# An antibody Fv against an XRE family transcriptional regulator

The target was an XRE family transcriptional regulator from Eubacteriales, or possibly one domain of it.

Target sequence: MQDFGQVVFKINQVLEDKNISKNKLEKDANLQRIQLNSYCNNKVKRVDLATLAKICYVLDCELKDIMEYRRK

Starting Fv: VH: EVQLVESGGGLVQPGGSLRLSCAASGFTFSSYDMHWVRQAPGKGLEWVASIIVIWGITSYADSVKGRFTISADTSKNTAYLQMNSLRAEDTAVYYCARVPPRGRDSGVPLRRFDYWGQGTLVTVSS VL: DIQMTQSPSSLSASVGDRVTITCRASQSILNYLAWYQQKPGKAPKLLIYSASVLESGVPSRFSGSRSGTDFTLTISSLQPEDFATYYCQQSLGVLDPTFGQGTKVEIK

Structure prediction before any mutation:
Amino acid sequence: MQDFGQVVFKINQVLEDKNISKNKLEKDANLQRIQLNSYCNNKVKRVDLATLAKICYVLDCELKDIMEYRRK
Amino acid sequence: EVQLVESGGGLVQPGGSLRLSCAASGFTFSSYDMHWVRQAPGKGLEWVASIIVIWGITSYADSVKGRFTISADTSKNTAYLQMNSLRAEDTAVYYCARVPPRGRDSGVPLRRFDYWGQGTLVTVSS
Amino acid sequence: DIQMTQSPSSLSASVGDRVTITCRASQSILNYLAWYQQKPGKAPKLLIYSASVLESGVPSRFSGSRSGTDFTLTISSLQPEDFATYYCQQSLGVLDPTFGQGTKVEIK
Repeated sequence: MQDFGQVVFKINQVLEDKNISKNKLEKDANLQRIQLNSYCNNKVKRVDLATLAKICYVLDCELKDIMEYRRK
Repeated sequence: EVQLVESGGGLVQPGGSLRLSCAASGFTFSSYDMHWVRQAPGKGLEWVASIIVIWGITSYADSVKGRFTISADTSKNTAYLQMNSLRAEDTAVYYCARVPPRGRDSGVPLRRFDYWGQGTLVTVSS
Repeated sequence: DIQMTQSPSSLSASVGDRVTITCRASQSILNYLAWYQQKPGKAPKLLIYSASVLESGVPSRFSGSRSGTDFTLTISSLQPEDFATYYCQQSLGVLDPTFGQGTKVEIK
């Protein structure tokens, strides 16, 4: 078993820091709730670059604010 | 030179329809968000509708939801506001305004209406 | 929706006076606040964004500040051309800005 670490999303922290609801992000970025939950709960295995761009645009933040690599 | 020119206002009876246009020039239209903001005679500013031009994502004030539709045509550098089922309380000057894209130097919230058109008057009366 | 409560609704002041206008947000909006000046018959003009950043070409007598959810526009020395109505506007959300009710500044 090789453990390469994980890419972790920090979307929930940005939502809290900016006082923006998950419902509002879903609406403003035109995302499906299931898709957004998968990102927020770190369940997603494949990412769409356009989805990441929409999230950053709506949250007024950089890509590094919503995701990071964590070594184990 | 940045320009936003509204047109299409006029006198209309209640229940009628109008389409407002906001012709843009002097900037990369698809990079901006476009908004309509109205002002009833003697009253304050009221946001009406928004569009993220690049993705076509829209939002509406509750007072106009279901009656008004914002759209954009990037081939004509023009935003539109289709107004249906007009009411007397829709009487106002309608401004279009733009919000610039996020700059690369972050840390400063840059969202603001940095440029406004001259406005077009819509009068709804019988 | 984020409500912006602006006060006072109007004020009268003399040339040279220090004028202060306040705006309170119904929730935290960080520094996502702009101030606009509007003269009769004209479109609004951006003065300040990000709560305290002066727009290019705006006289330095205008300034903005934030304390929590309370925002202040200050004109340090009122000039005759500052007769206008002033609006605050929150921009926390990308698609649903809201405005304060406005403050009419009249020169005595």

Binder residues carry the prefix H: (heavy chain) or L: (light chain) and are numbered sequentially along each chain. Unprefixed residues belong to the target.

The site combined helical surface, including Lys18, Lys24, Asp28, Tyr57 and Val58, with loop residues such as Asn19, Ile20, Asp60 and Glu62. The heavy chain gathered around Tyr57 and the acidic loop, while the light chain reached from Lys18 across to Asp60.

All structures and binding outcomes here are predictions, with no measured affinities behind them. Each mutant was built on the working design, the best so far, and replaced it only by ranking higher.

## H:Trp55Phe

Scored against the target, H:Trp55Phe showed essentially no change in predicted affinity. In CDR-H2, phenylalanine lay against Ala53, Lys54 and Tyr57, as tryptophan had, suggesting that the smaller ring sufficed. Elsewhere, L:Leu92 lost contact with Ile20. The mutation was not kept.

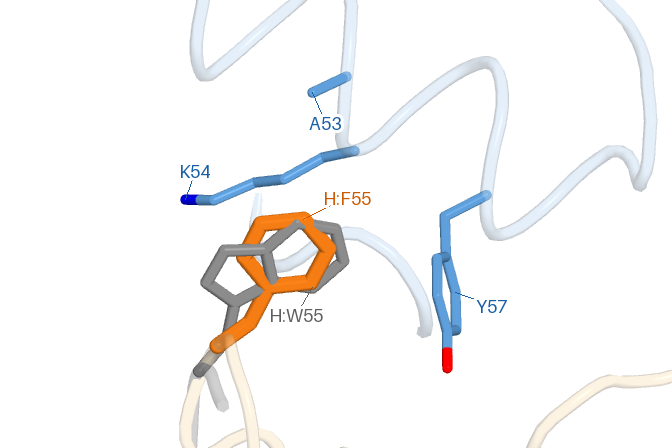
H:Trp55Phe beside Ala53, Lys54 and Tyr57, with the old side chain gray, the new one orange and target residues blue. Dashes in these pictures mark polar contacts in a single prediction; only those that persist from model to model count as bonds in the text.

## L:Leu92His

Benchmarked against the working design, L:Leu92His ranked higher for predicted binding. The CDR-L3 leucine had rested on Ile20, whereas histidine hydrogen-bonded to the Lys18 backbone and lay against Asn19. A compact polar ring probably suited this exposed backbone, although H:Arg111 lost its hydrogen bond to the Tyr57 backbone. This mutant became the working design.

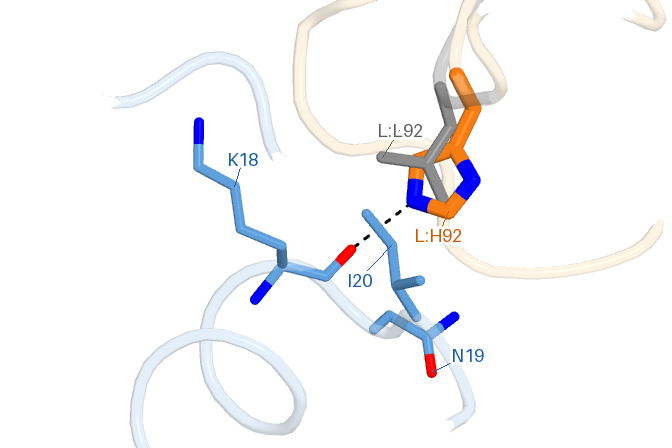
L:Leu92His with Lys18, Asn19 and Ile20.

## L:Tyr32Asn

The L:Tyr32Asn change hurt predicted binding severely. The CDR-L1 tyrosine had hydrogen-bonded to Lys18 and Asp60 while packing against the latter. Asparagine, though polar, was apparently too short and made no lasting contact. H:Arg102 also lost its bond to the Asp60 backbone, and new contacts from H:Ile57 and L:His92 did not compensate.

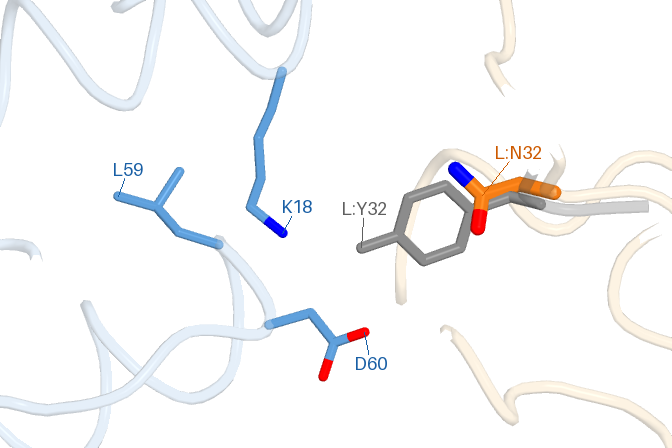
L:Tyr32Asn with Lys18, Leu59 and Asp60.

## L:Leu30Asn

The L:Leu30Asn mutant's computed affinity decreased. In CDR-L1, leucine had packed against Lys18, but asparagine only grazed Asp17 and Lys18. Lysine has a long hydrocarbon stem, which a nonpolar neighbor probably covered better. Nearby, L:His92 traded its packing against Asn19 for a hydrogen bond to that residue's backbone.

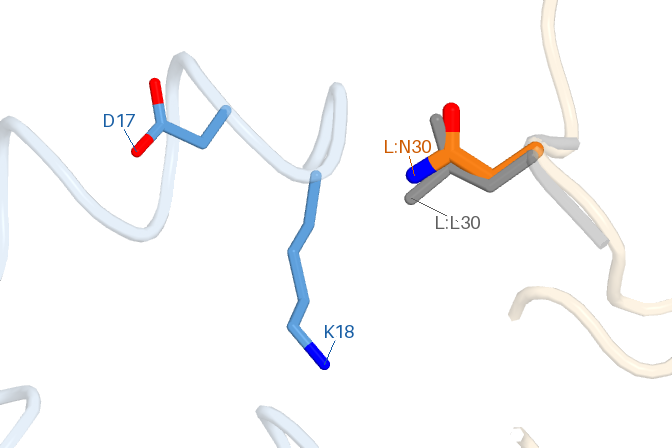
L:Leu30Asn with Asp17 and Lys18.

## L:Leu30Met, L:Tyr32Gly and L:Leu95Glu

The mutant combining L:Leu30Met, L:Tyr32Gly and L:Leu95Glu looked like a far worse binder in the prediction. It could not be placed reliably, so its contacts were unknown. Glycine removed the tyrosine's bridge, methionine altered the cover over Lys18, and glutamate put a negative charge where leucine had touched Asp28. Their separate effects could not be resolved.

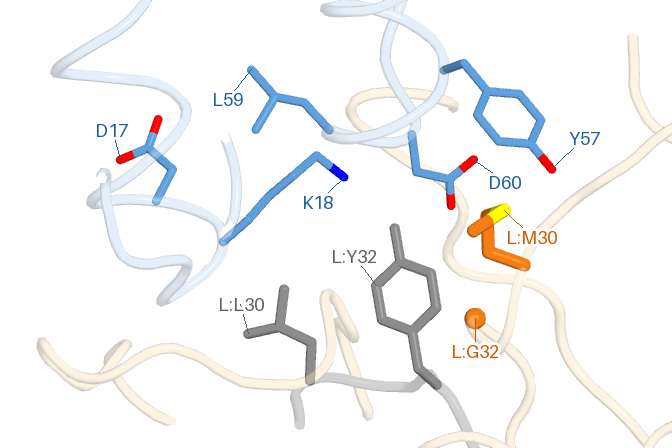
L:Tyr32Gly and L:Leu30Met with Asp17, Lys18, Tyr57, Leu59 and Asp60.

## L:Val94Asn

Scored against the target, L:Val94Asn showed a large loss in predicted affinity. The CDR-L3 valine had nestled against Asp28, Tyr57 and Val58, and without it no dependable binding mode emerged. A plausible reason was that an amide pays to shed its water and gains little on a largely nonpolar patch.

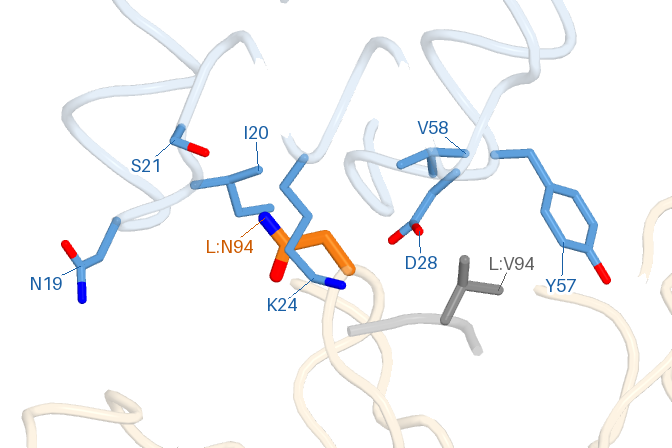
L:Val94Asn laid onto the earlier design's pose, with Ile20, Lys24, Asp28, Tyr57 and Val58 among the residues drawn.

## H:Ile52Asp, L:Leu30Arg and L:Tyr32Lys

Against the working design, the mutant with H:Ile52Asp, L:Leu30Arg and L:Tyr32Lys ranked far lower for predicted binding. Its position on the target was uncertain. Aspartate replaced an isoleucine that had packed on Tyr57, and the positive side chains replaced neighbors of Lys18. Charge burial or repulsion may have contributed, but no single mutation could be blamed.

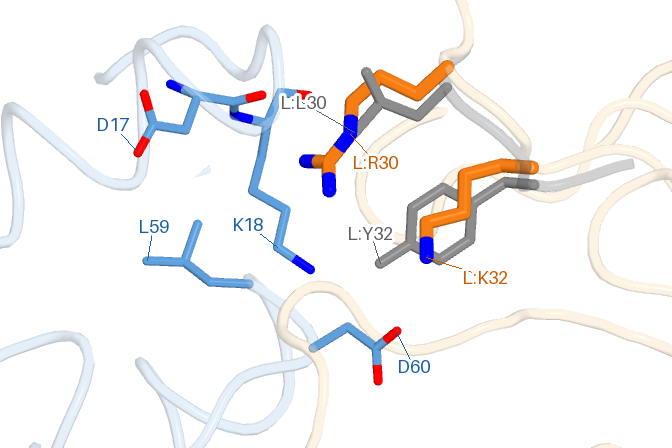
L:Tyr32Lys and L:Leu30Arg laid onto the earlier design's pose, with Asp17, Lys18, Leu59 and Asp60.

## H:Ile57Gly, L:Leu30Gly and L:His92Arg

Together, H:Ile57Gly, L:Leu30Gly and L:His92Arg hurt predicted binding badly. Again no trustworthy complex emerged. The glycines removed side chains that had covered Ala29 and Asn30 (H:Ile57) and Lys18 (L:Leu30), while arginine replaced the histidine bonded to the Lys18 backbone. This mutant could not apportion the loss.

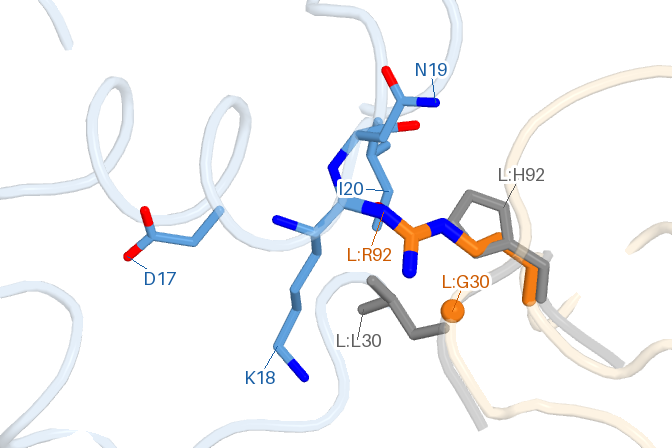
L:His92Arg and L:Leu30Gly with Asp17, Lys18, Asn19 and Ile20.

## L:His92Arg

With L:His92Arg alone, modelled affinity decreased sharply. Arginine bonded to the backbone of Asn19 instead of Lys18, and L:Ser28 lost its own backbone hydrogen bond to Asn19. H:Arg111 regained the Tyr57 backbone, without rescuing the mutant. Since both leucine and histidine had fared better, arginine's length or its charge near Lys18 was the likely problem.

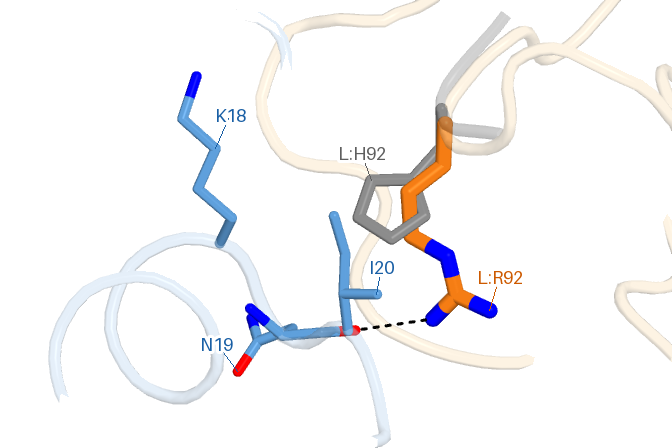
L:His92Arg with Lys18, Asn19 and Ile20.

## H:Pro101Val

In the prediction, H:Pro101Val looked like neither a better nor a worse binder. The CDR-H3 proline had made no persistent contact. Valine reached Tyr57, but neighboring H:Arg102 stopped packing against Cys61, and the two effects may have cancelled. Proline was retained.

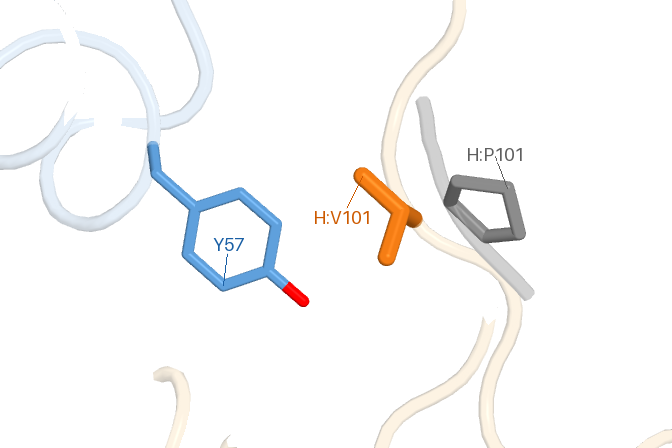
H:Pro101Val with Tyr57.

## H:Pro109Ala

Scored against the target, H:Pro109Ala showed no appreciable change in predicted affinity. At this CDR-H3 position, proline and alanine both merely brushed Asp60, and neither side chain could donate a hydrogen bond to it. The working design stood.

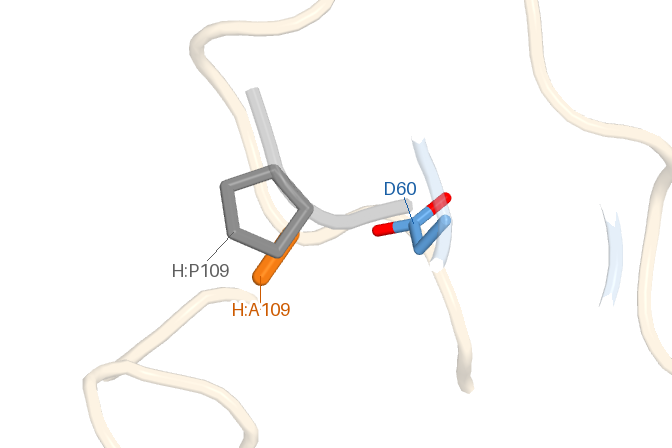
H:Pro109Ala with Asp60.

## H:Pro109Ser

Benchmarked against the working design, H:Pro109Ser ranked higher for predicted binding. Serine turned the glancing contact into a hydrogen bond with Asp60. H:Arg111 also recovered its bond to the Tyr57 backbone, while L:His92 lost its packing against Asn19. Because alanine had been neutral, the gain probably came from the hydroxyl rather than the removal of proline. The mutation was carried forward.

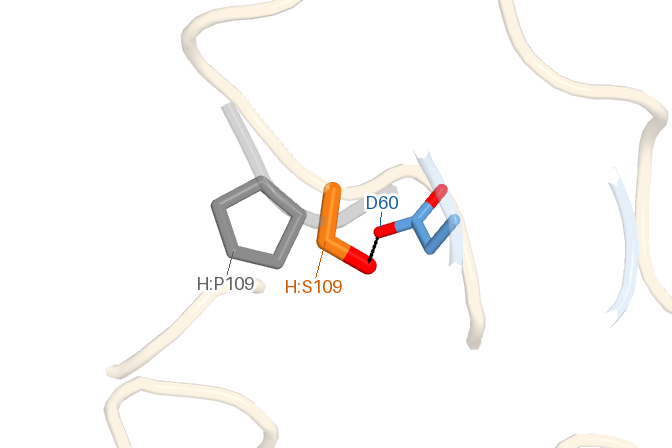
H:Pro109Ser with Asp60.

## H:Asp33Asn, H:Ser109Gly and L:Tyr32Asn

Combining H:Asp33Asn, H:Ser109Gly and L:Tyr32Asn greatly hurt predicted binding. In CDR-H1, asparagine preserved the aspartate's hydrogen bond and packing with Tyr57. However, H:Gly109 only skimmed Asp60, L:Asn32 held neither Lys18 nor Asp60, and H:Ser106 left Glu62. L:Tyr32Asn had been very costly alone and may have explained much of this loss.

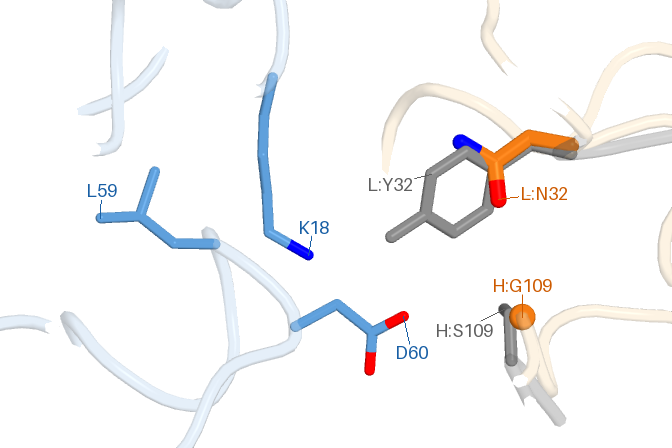
L:Tyr32Asn and H:Ser109Gly with Lys18, Leu59 and Asp60.

## H:Ile52Ser, H:Trp55Phe and H:Leu110Asn

With H:Ile52Ser, H:Trp55Phe and H:Leu110Asn, predicted affinity increased. Serine still packed on Tyr57, phenylalanine kept the tryptophan's partners, and CDR-H3 residue H:110 made no stable contact in either form. The contacts did not explain the gain: H:Ser109 lost its bond to Asp60, H:Ser106 left Glu62, L:Leu95 left Asp28, and H:Arg102 approached the like-charged Lys18. H:Trp55Phe had been neutral alone, and the other mutations were never isolated. All three entered the working design.

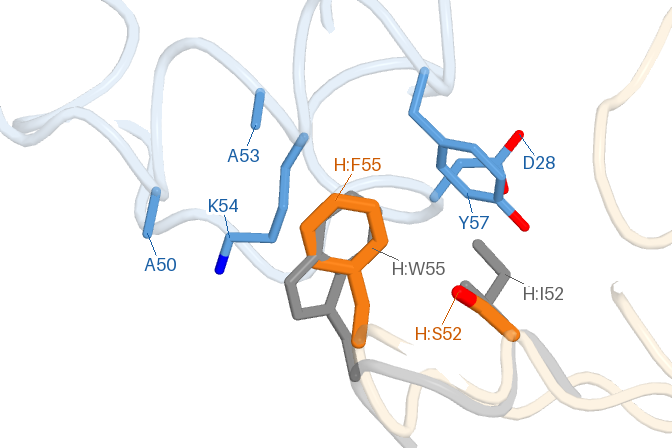
H:Trp55Phe and H:Ile52Ser with Asp28, Ala50, Ala53, Lys54 and Tyr57.

## L:Ser28Gln

The L:Ser28Gln mutant looked about equal to the working design in predicted binding. Both residues hydrogen-bonded to Asn19 through their own CDR-L1 backbone, which probably made the side chain unimportant. Serine stayed.

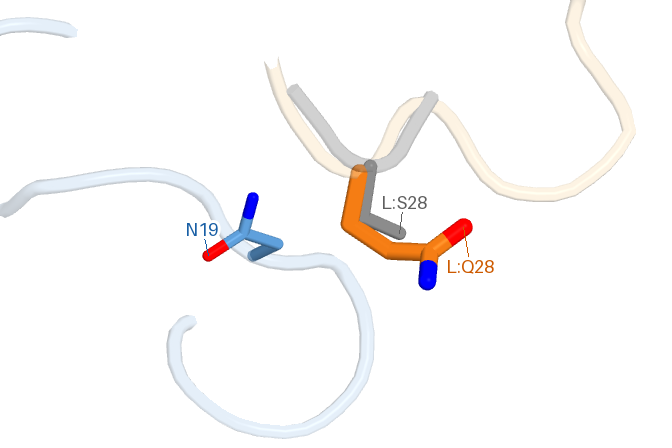
L:Ser28Gln with Asn19.

## The final design

The best design carried H:Ile52Ser, H:Trp55Phe, H:Pro109Ser, H:Leu110Asn and L:Leu92His. It ranked far above the starting Fv for predicted binding, with a confidently modelled interface.

Final Fv: VH: EVQLVESGGGLVQPGGSLRLSCAASGFTFSSYDMHWVRQAPGKGLEWVASISVIFGITSYADSVKGRFTISADTSKNTAYLQMNSLRAEDTAVYYCARVPPRGRDSGVSNRRFDYWGQGTLVTVSS VL: DIQMTQSPSSLSASVGDRVTITCRASQSILNYLAWYQQKPGKAPKLLIYSASVLESGVPSRFSGSRSGTDFTLTISSLQPEDFATYYCQQSHGVLDPTFGQGTKVEIK

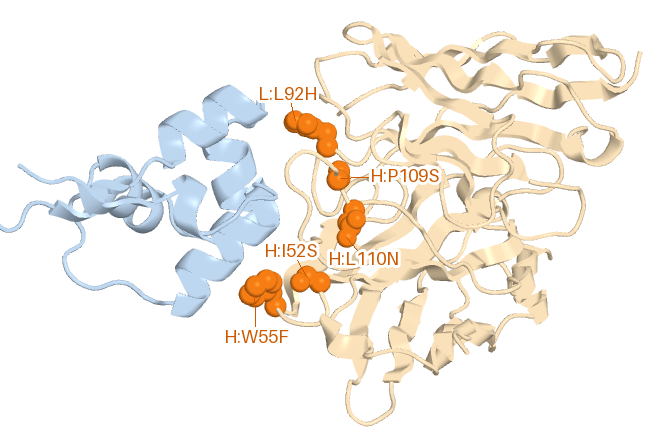
The final complex, with the target pale blue, the binder pale orange and side chains that differ from the start as orange spheres.

## What the target wants

The predictions favored tyrosine at L:32 to bridge Lys18 and Asp60, and nonpolar side chains at L:94, against Tyr57 and Val58, and at L:30, along Lys18. Histidine at L:92 suited the Lys18 backbone. Serine was favored at H:109, although its bond to Asp60 did not persist, and either aromatic tried served at H:55.

H:Asp33 bonded to Tyr57, H:Arg102 formed salt bridges with Asp60 and Glu62, H:Arg111 held the Tyr57 and Val58 backbone, and L:Asp96 paired with Lys24. None of these was tested alone.

The predictions argued against asparagine at L:30, L:32 or L:94 and against arginine at L:92. Combinations that put glycines or new charges at contact positions also fared poorly.